# Mutating a 94-residue minibinder against thioredoxin

The target is thioredoxin from an Ignavibacteria bacterium.

Target sequence: MNRLLIYFSLMMALVFSSCQNKAQNMDGQAQVSEFKLKPNLEIIQFHSEHRCQTCMDIEAMTKEAILPYRGIPFRLINVDDSNNKTISYEFRTAGTSLFIYDPVQGKKLDLTDFAFMNASDKEKFIKGLQKEIDNF

Starting binder sequence: DLRHLIEFIKQYIRRIRRIRRRMRRVRRRLREIRREEREERRELRRELQQLRRVAQFIYQDLQRILRIARQQGGSPSLIRLVLRAMRQARALRA

This is the structural model for those sequences.
């Protein structure tokens, strides 16, 4: 008699613990809090009309790297397009380059050398770019 | 506009100087590192090779700037400035 009541109590305690874990998993809003909000950041990649494989690899890895960040636009700018002379001058670039930019504060971080140095190592590129975004 | 090209060249010269300083640090570390530290030595050699690649991309961009300067009637002093920067970038590959 008493052993059955002990087992029934233990079974009820395990079910309760599972419900608590499921309620914590229902915190899909916690996944939203893991999205890193950078409301004034833009990522800008410049390129020439002729695009090499390195330029295309940088674009692809940059787009992947910013997926966890809500609201970071990615801009791809052809420096050989006459409509882009003003922005290309502002960033002082004539070819493949990568920047983090805050247009409100006017802050620019030039990541061009970082991007070339890591263009053949996707994991290092993504982790390194995310670190720079976090520290911006 | 030719005034923009001077500022582009100045920015590329700053990049060349940063790359040169980094190469000097890597080469110094390669001289100081112990033979037993094979993985770190391999990583430093990879870094040096990648820095040479960066210098090559800078050279290619400067070639494009030179073409634009010539096409738009750039002064002899502008042409000499970009050619000097190109020579500096090329030297980093050695």
């Amino acid at each position: 008699m008493n052993r059955l009541l002990i087992y029934f109590s233990l079974m009820m305690a395990l079910v309760f613990s599972s419900c608590q874990n499921k309620a914590q998993n229902m915190d899909g809003q916690a996944q939203v809090s893991e999205f890193k909000l950078k409301p004034n950041l833009e990522i800008i990649q410049f390129h020439s009309e002729h695009r090499c494989q390195t330029c295309m690899d940088i674009e692809a890895m940059t787009k992947e790297a910013i997926l966890p960040y809500r609201g970071i636009p990615f801009r791809l700018i052809n420096v050989d397009d006459s409509n882009n002379k003003t922005i290309s001058y502002e960033f002082r670039t004539a070819g493949t380059s990568l920047f983090i930019y805050d247009p409100v504060q006017g802050k620019k971080l030039d990541l061009t050398d970082f991007a070339f140095m890591n263009a053949s190592d996707k994991e290092k590129f993504i982790k390194g770019l995310q670190k720079e975004i976090d520290n911006f | 506009d030719l005034r923009h090209l001077i500022e582009f060249i100045k920015q590329y010269i700053r990049r060349i100087r940063r790359i040169r300083r980094r190469m000097r640090r890597v080469r110094r570390r390669l001289r100081e590192i112990r033979r037993e530290e094979r993985e770190e030595r391999r990583e430093l050699r990879r870094e040096l090779q990648q820095l040479r690649r960066v210098a090559q991309f800078i050279y290619q961009d400067l070639q494009r700037i030179l073409r634009i300067a010539r096409q738009q009637g750039g002064s002899p002093s502008l042409i000499r400035l970009v050619l000097r920067a190109m020579r500096q970038a090329r030297a980093l590959r050695a």

All structures and binding effects described here come from computation, not from measurement.

## E7A

E7, on the binder's first helix, only grazes target R92. E7A appears inconsequential for predicted binding. The alanine rests against R92, and the loss of the negative charge costs nothing evident, which suggests that the glutamate forms no important ion pair with this arginine. The starting design remains the parent sequence, the best so far and the basis for the next mutant.

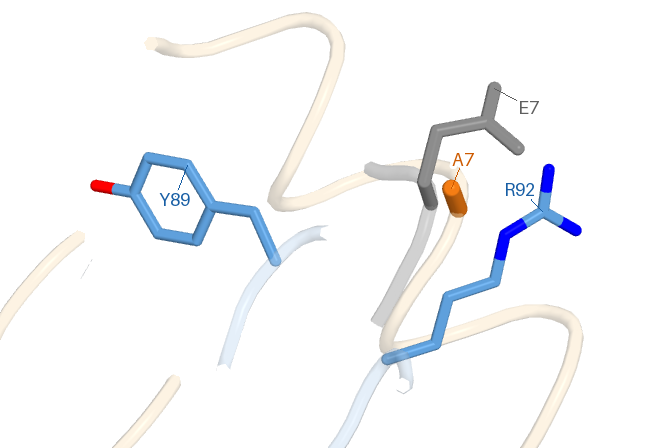
E7A beside target Y89 and R92, with the old side chain in gray, the new one in orange and target residues in blue. Only one of the repeated predictions is pictured each time, with dashes for its possible hydrogen bonds; the description keeps to bonds found in a majority of the models.

## Y12I

Binder Y12, also on helix 1, hydrogen bonds to the backbone of A94 in a target loop. In the Y12I mutant, the binder's predicted hold on the target is far weaker. No reliable bound arrangement emerges. Isoleucine is shorter and its side chain cannot hydrogen bond, so losing the link to the loop is a likely cause. Y12 stays.

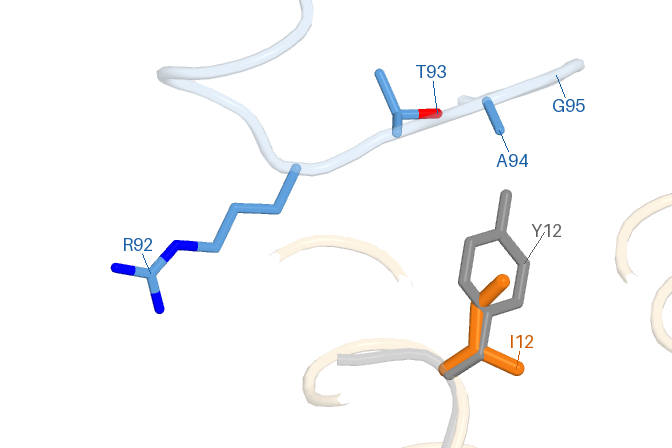
Y12I overlaid on the parent pose, near target R92, T93, A94 and G95.

## E47L

E47, on the binder's second helix, makes only glancing contact with target M117. E47L underperforms the parent sequence by a wide margin in the predictions and is dropped. Leucine might seem a natural partner for methionine, yet the mutant cannot be placed on the target with confidence. The faint original contact does not explain so large a loss.

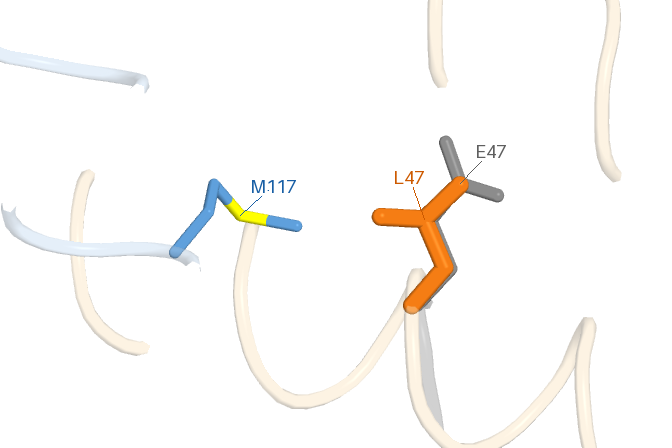
E47L overlaid on the parent pose, beside target M117.

## R15K, I19M and E47D

On helix 1, R15 lies against target T112 and forms a salt bridge with target D113. Binder I19 and E47 brush target D113 and M117, respectively. With these three mutations, the binder is expected to bind far less tightly, and none is kept.

The binder docks differently: K15 pairs with target D80 and hydrogen bonds to the target's A94 backbone, while M19 and D47 have no lasting contacts. Lysine keeps the charge but lacks arginine's broad guanidinium group, which may matter beside D113, although any of the three mutations could be responsible.

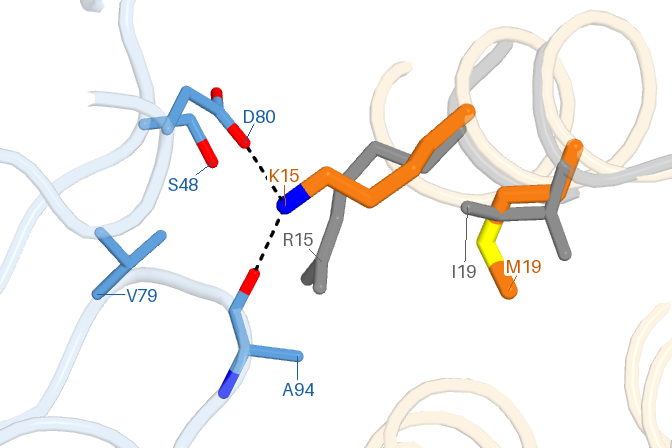
R15K and I19M near target S48, V79, D80 and A94, with the parent overlaid on the mutant's pose.

## E7S, R15N and I65F

Binder E7 skims target R92, R15 engages target T112 and D113, and I65 on helix 2 sits against target A94. The combination appears highly detrimental to predicted binding and is discarded.

In a shifted pose, S7 has no stable partner, N15 touches target D113 and F116, and F65 stays on A94. Binder F8 gains target T96 and S97, and Q11 hydrogen bonds to target D110, but Q50 and L51 leave target M117. The gains may be too little to replace the salt bridge and the methionine packing.

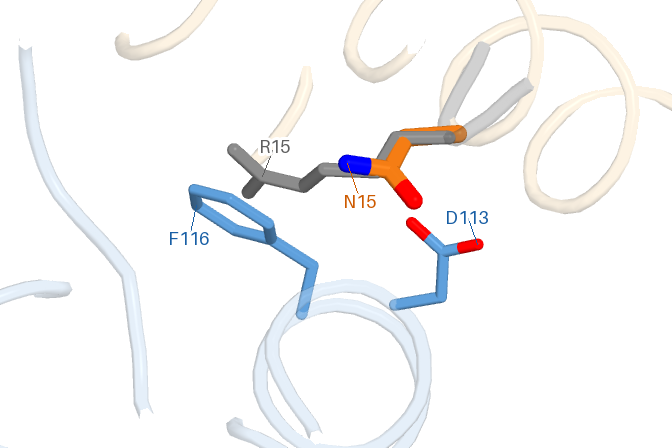
R15N near target D113 and F116, with the parent overlaid on the mutant's pose.

## R14Y, R18K and R22V

These helix 1 arginines are peripheral: R14 has no consistent contact, while R18 and R22 just reach target D113 and M117, respectively. In this mutant, the binder's modelled hold is weaker, so the arginines stay. The binder adopts another pose, with Y14 against target H50 and neither K18 nor V22 engaged. The new ring may favor a competing arrangement, or the arginines may contribute more than their light contacts suggest.

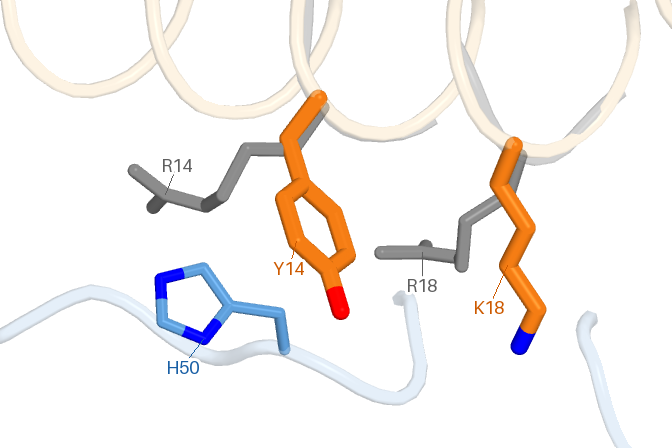
R14Y and R18K with target H50, the parent overlaid on the mutant's pose.

## Y12W, I19V and E47D

Binder Y12 supplies a hydrogen bond to the target's A94 backbone, whereas I19 and E47 lie at the fringes of target D113 and M117. This set falls far below the parent sequence in the predictions and is not retained. W12 leans on target F116 instead of bonding to A94, and V19 and D47 make no persistent contact. An aromatic ring alone may be no substitute for tyrosine's well-placed hydroxyl, though the other mutations cloud that reading.

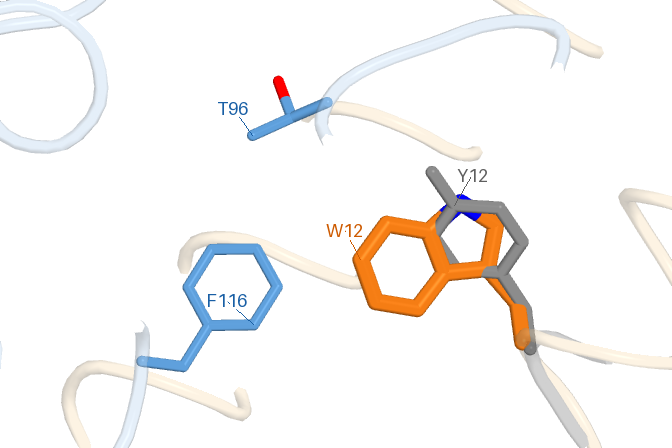
Y12W near target T96 and F116, with the parent overlaid on the mutant's pose.

## Q50Y

Q50, on helix 2, rests against target M117. With Q50Y, the binder is expected to bind less tightly. The tyrosine meets target K85 in a different docking arrangement, perhaps because a rigid ring fits poorly where the flexible glutamine lies. The parent sequence is unchanged.

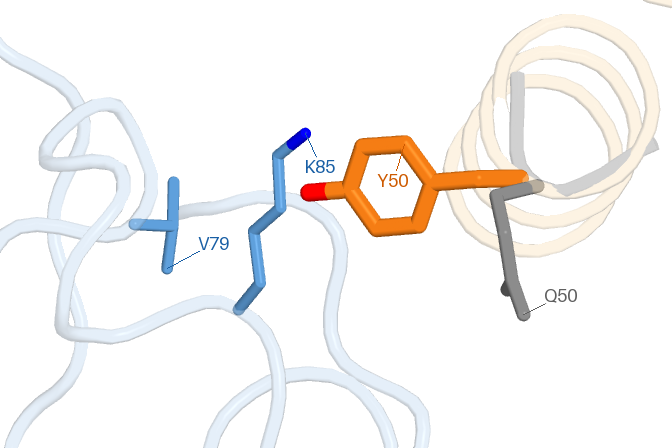
Q50Y near target V79 and K85, with the parent overlaid on the mutant's pose.

## F8D

F8, on helix 1, nestles among target Y89, R92, T93 and A94. F8D appears severely detrimental to predicted binding and is rejected. The model finds no convincing complex. Aspartate removes a broad nonpolar surface and introduces a charge that is costly to bury, which probably outweighs any attraction to R92.

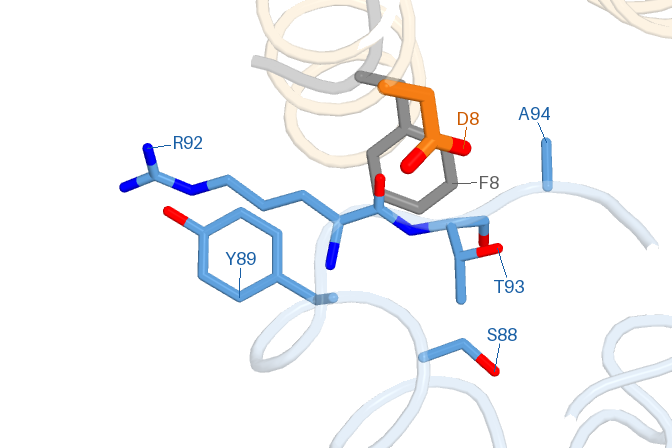
F8D overlaid on the parent pose, among target S88, Y89, R92, T93 and A94.

## R14D, I19K and F57S

Binder R14 has no regular partner, I19 grazes target D113, and F57 on helix 2 covers target C52 and F116. In this mutant, the computed hold on the target is much weaker, and the parent sequence stands. With no dependable pose, the loss of the ring cannot be separated from the two charge changes on helix 1.

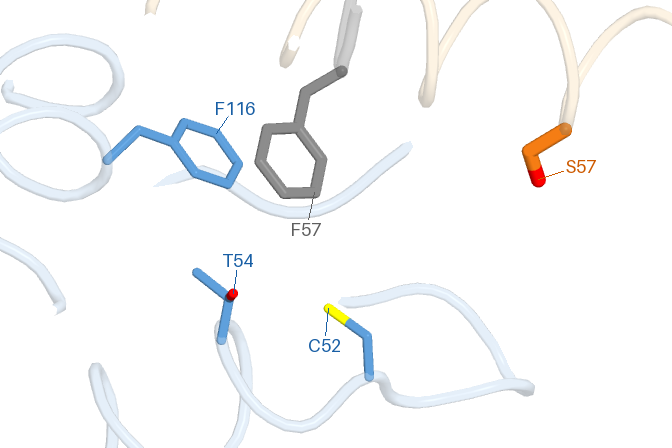
F57S overlaid on the parent pose, near target C52, T54 and F116.

## Y12N, R14Y and F57M

In the parent sequence, Y12 bonds to the target's A94 backbone, R14 is unengaged, and F57 touches target C52 and F116. The mutant is predicted to underperform it greatly and is set aside.

The binder sits in a new position. N12 has no stable contact, Y14 packs against and hydrogen bonds to target H50, and M57 moves to target Y89, R92 and A94. Both mutants carrying Y14 so far reach H50 in altered poses, hinting that this tyrosine draws the binder away from a better fit.

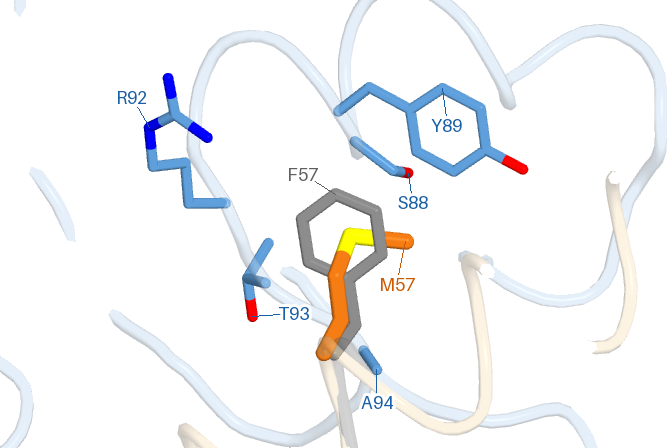
F57M near target Y89, R92 and A94, with the parent overlaid on the mutant's pose.

## Y12R

Here arginine replaces the binder tyrosine that bonds to the target's A94 backbone. With Y12R, the binder is expected to bind much less tightly. No trustworthy pose results. Arginine can donate hydrogen bonds, but its flexible, charged side chain probably cannot reproduce tyrosine's geometry and may be repelled by target R92. Y12 is retained.

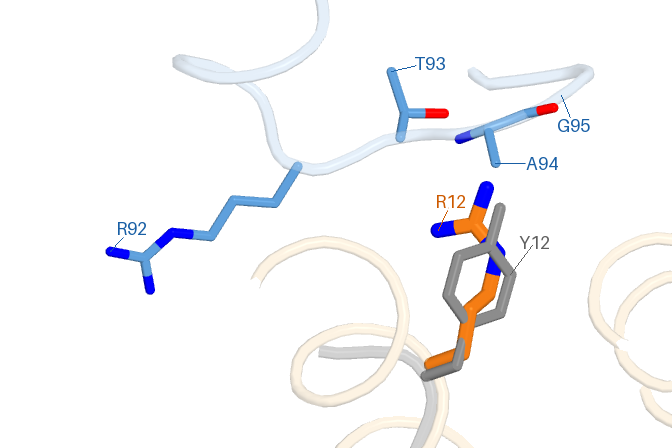
Y12R overlaid on the parent pose, near target R92, T93, A94 and G95.

## F8L, Q50G and D61E

Binder F8 contacts target Y89 and R92 through A94, Q50 lies on target M117, and D61 on helix 2 skims target A94, G95 and T96. Together, these mutations appear strongly detrimental to predicted binding and are not carried forward.

L8 keeps the loop contacts but loses Y89, and G50 scarcely reaches target F116 and M117. E61 presses against G95 and bonds to its backbone, while binder R53 gains hydrogen bonds to the F116 and M117 backbone. Extra hydrogen bonds evidently do not guarantee improvement. The longer glutamate may crowd the loop, or the reduced packing may be to blame.

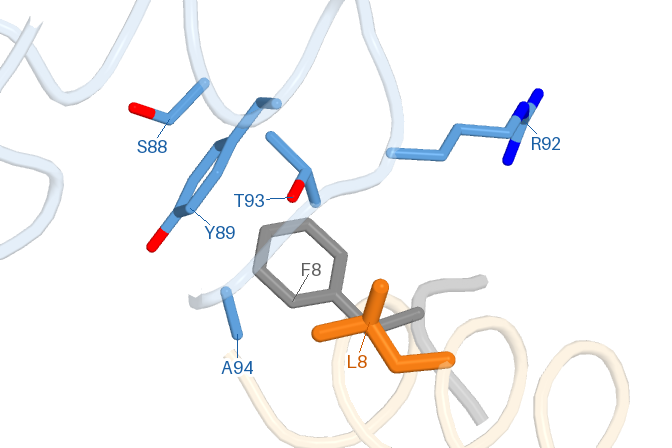
F8L among target S88, Y89, R92, T93 and A94.

## E7Q, R15H and R64H

Binder E7 brushes target R92, R15 meets target T112 and D113, and R64 on helix 2 hydrogen bonds to the target's A94 backbone. In this mutant, the predicted hold is far weaker, so the parent sequence stays. The binder has no well-defined placement. Histidine is shorter than arginine and mostly neutral, so polar links from both helices may be lost at once.

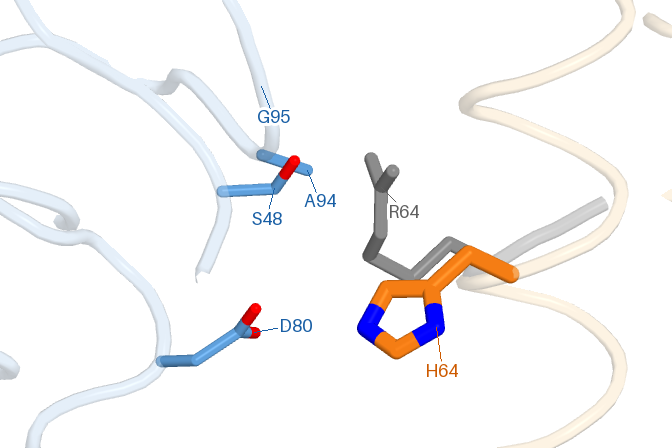
R64H overlaid on the parent pose, near target S48, D80, A94 and G95.

## E7W, F8L and F57W

Binder E7 lightly touches target R92, F8 lies across target Y89 and R92 through A94, and F57 meets target C52 and F116. In the predictions, this set trails the parent sequence by a long way and is dropped.

W7 rests on R92, and W57 keeps its neighbors while adding packing and a hydrogen bond with target T96. However, the pose shifts, L8 retains only T93 and A94, and binder Q50 leaves target M117. The bulky tryptophans may gain local contacts at the expense of the overall fit.

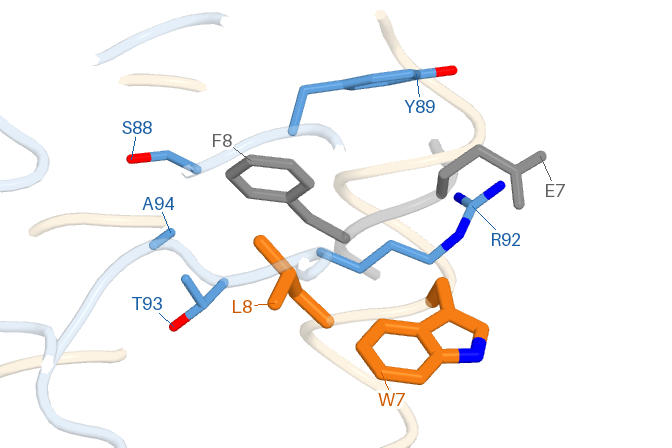
F8L and E7W near target S88, Y89, R92, T93 and A94.

## F57N

Binder F57 sets its ring against target C52 and F116. With F57N, the binder is expected to bind far more tightly, and this mutant becomes the parent sequence.

N57 keeps the F116 contact and gives up C52. Along the same helix, Q50 gains a hydrogen bond to the target's M117 backbone and V54 reaches target D113. A compact polar side chain may let helix 2 settle better against the target helix bearing these residues. Serine is also small and polar, but F57S comes with two other mutations in its mutant, so it is no clean test of this idea.

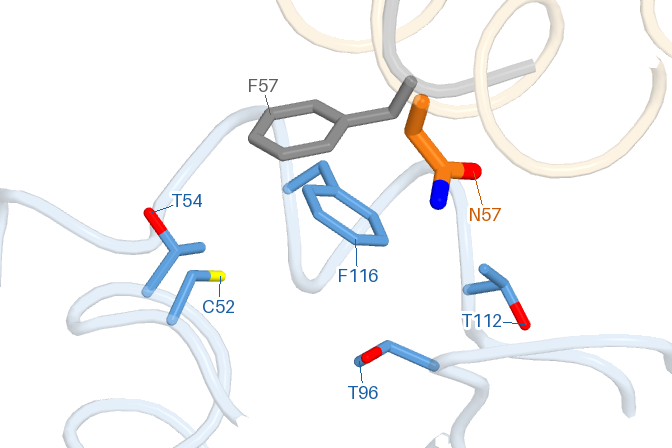
F57N near target C52, T54, T96, T112 and F116.

## H4Q, F8L and Q50G

In the new parent sequence, H4 on helix 1 touches target Y89, and F8 contacts target S88, Y89 and R92 through A94. Q50 lies against target M117 and bonds to its backbone. The combination appears beneficial to predicted binding, and all three mutations join F57N in the parent sequence.

Q4 stays on Y89, L8 fits against Y89, R92 and T93, and G50 only skims target F116 and M117. Binder Y12 and D61 gain packing against A94, and R53 bonds to the F116 backbone, while R15 loses target T112 and R22 loses M117. Smaller side chains may allow their neighbors to seat better, but no single mutation can take the credit. F8L and Q50G fare very poorly alongside D61E, H4 and F57, so their surroundings probably matter.

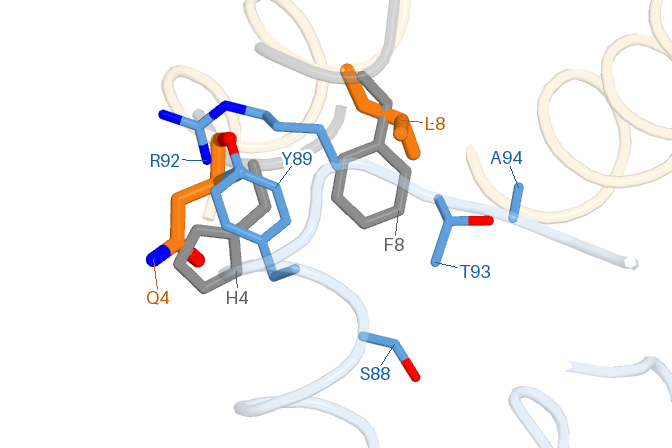
F8L and H4Q near target S88, Y89, R92, T93 and A94.

## R3L, L8M and Y12R

On helix 1, R3 has no sustained contact, L8 touches target Y89, R92 and T93, and Y12 both packs against target A94 and bonds to its backbone. In this mutant, the binder's predicted hold is weaker, and the mutations are not kept.

L3 remains unengaged, M8 adds A94, and binder R53 gains packing against target F116. R12 bonds to the backbone of R92 instead of A94. Losing the tyrosine is the likeliest cause, given the result for Y12R alone, although this mutant does not isolate it.

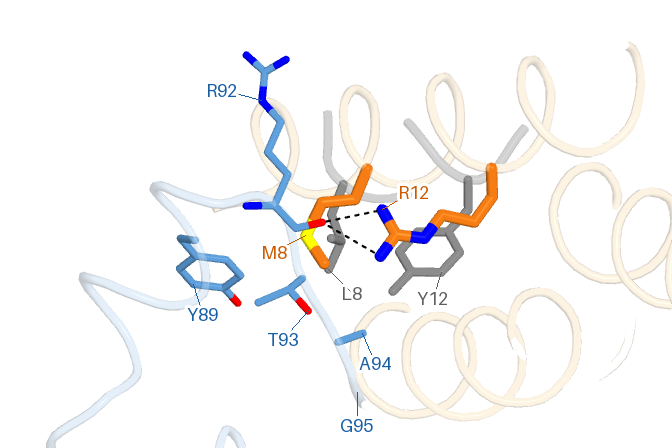
L8M and Y12R near target Y89, R92, T93, A94 and G95.

## The design with H4Q, F8L, Q50G and F57N

The best design overall carries these four mutations. It is predicted to bind far better than the starting design, and its interface is modelled with confidence.

Final sequence: DLRQLIELIKQYIRRIRRIRRRMRRVRRRLREIRREEREERRELRRELQGLRRVAQNIYQDLQRILRIARQQGGSPSLIRLVLRAMRQARALRA

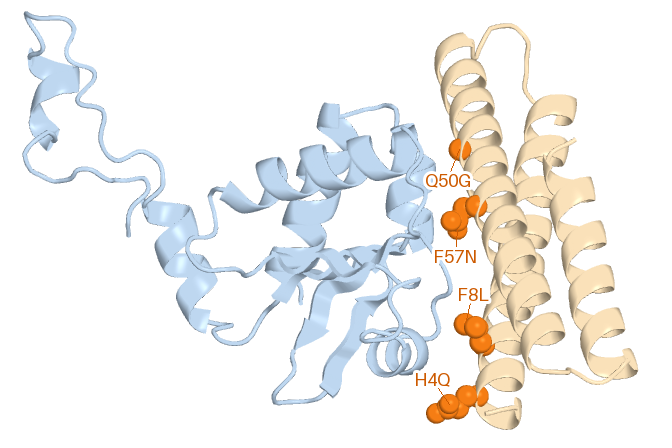
The whole final complex, with the target in pale blue, the binder in pale orange and the side chains that differ from the start as orange spheres.

## What this target wants from a binder

The predictions favor a binder that holds the target loop around A94 from both helices. Tyrosine at binder position 12 and arginine at 64 hydrogen bond to the A94 backbone, with D61 and I65 packed alongside. R64 also bonds to target S48 and pairs with target D80. Every mutant replacing Y12 fares worse. Nearby, binder position 8 suits a hydrophobic side chain, such as leucine or phenylalanine, against target Y89, R92 and T93, flanked by binder Q4, E7 and Q11.

Along the target helix bearing D113, F116 and M117, the predictions favor arginines at binder positions 15 and 18 to pair with D113, nonpolar L51 and V54 against M117, and R53 to bond with the backbone. Compact, polar asparagine at position 57, beside F116, gives the only gain traceable to a single mutation.

The predictions disfavor aspartate at binder position 8, leucine at 47 and tyrosine at 50, where glycine can be accommodated. Less certainly, because the evidence comes from combined mutations, they disfavor replacing R15 or R64, lengthening D61, and placing tyrosine at 14 or tryptophan at 57. New contacts that come with a displaced binder consistently accompany weaker predicted binding.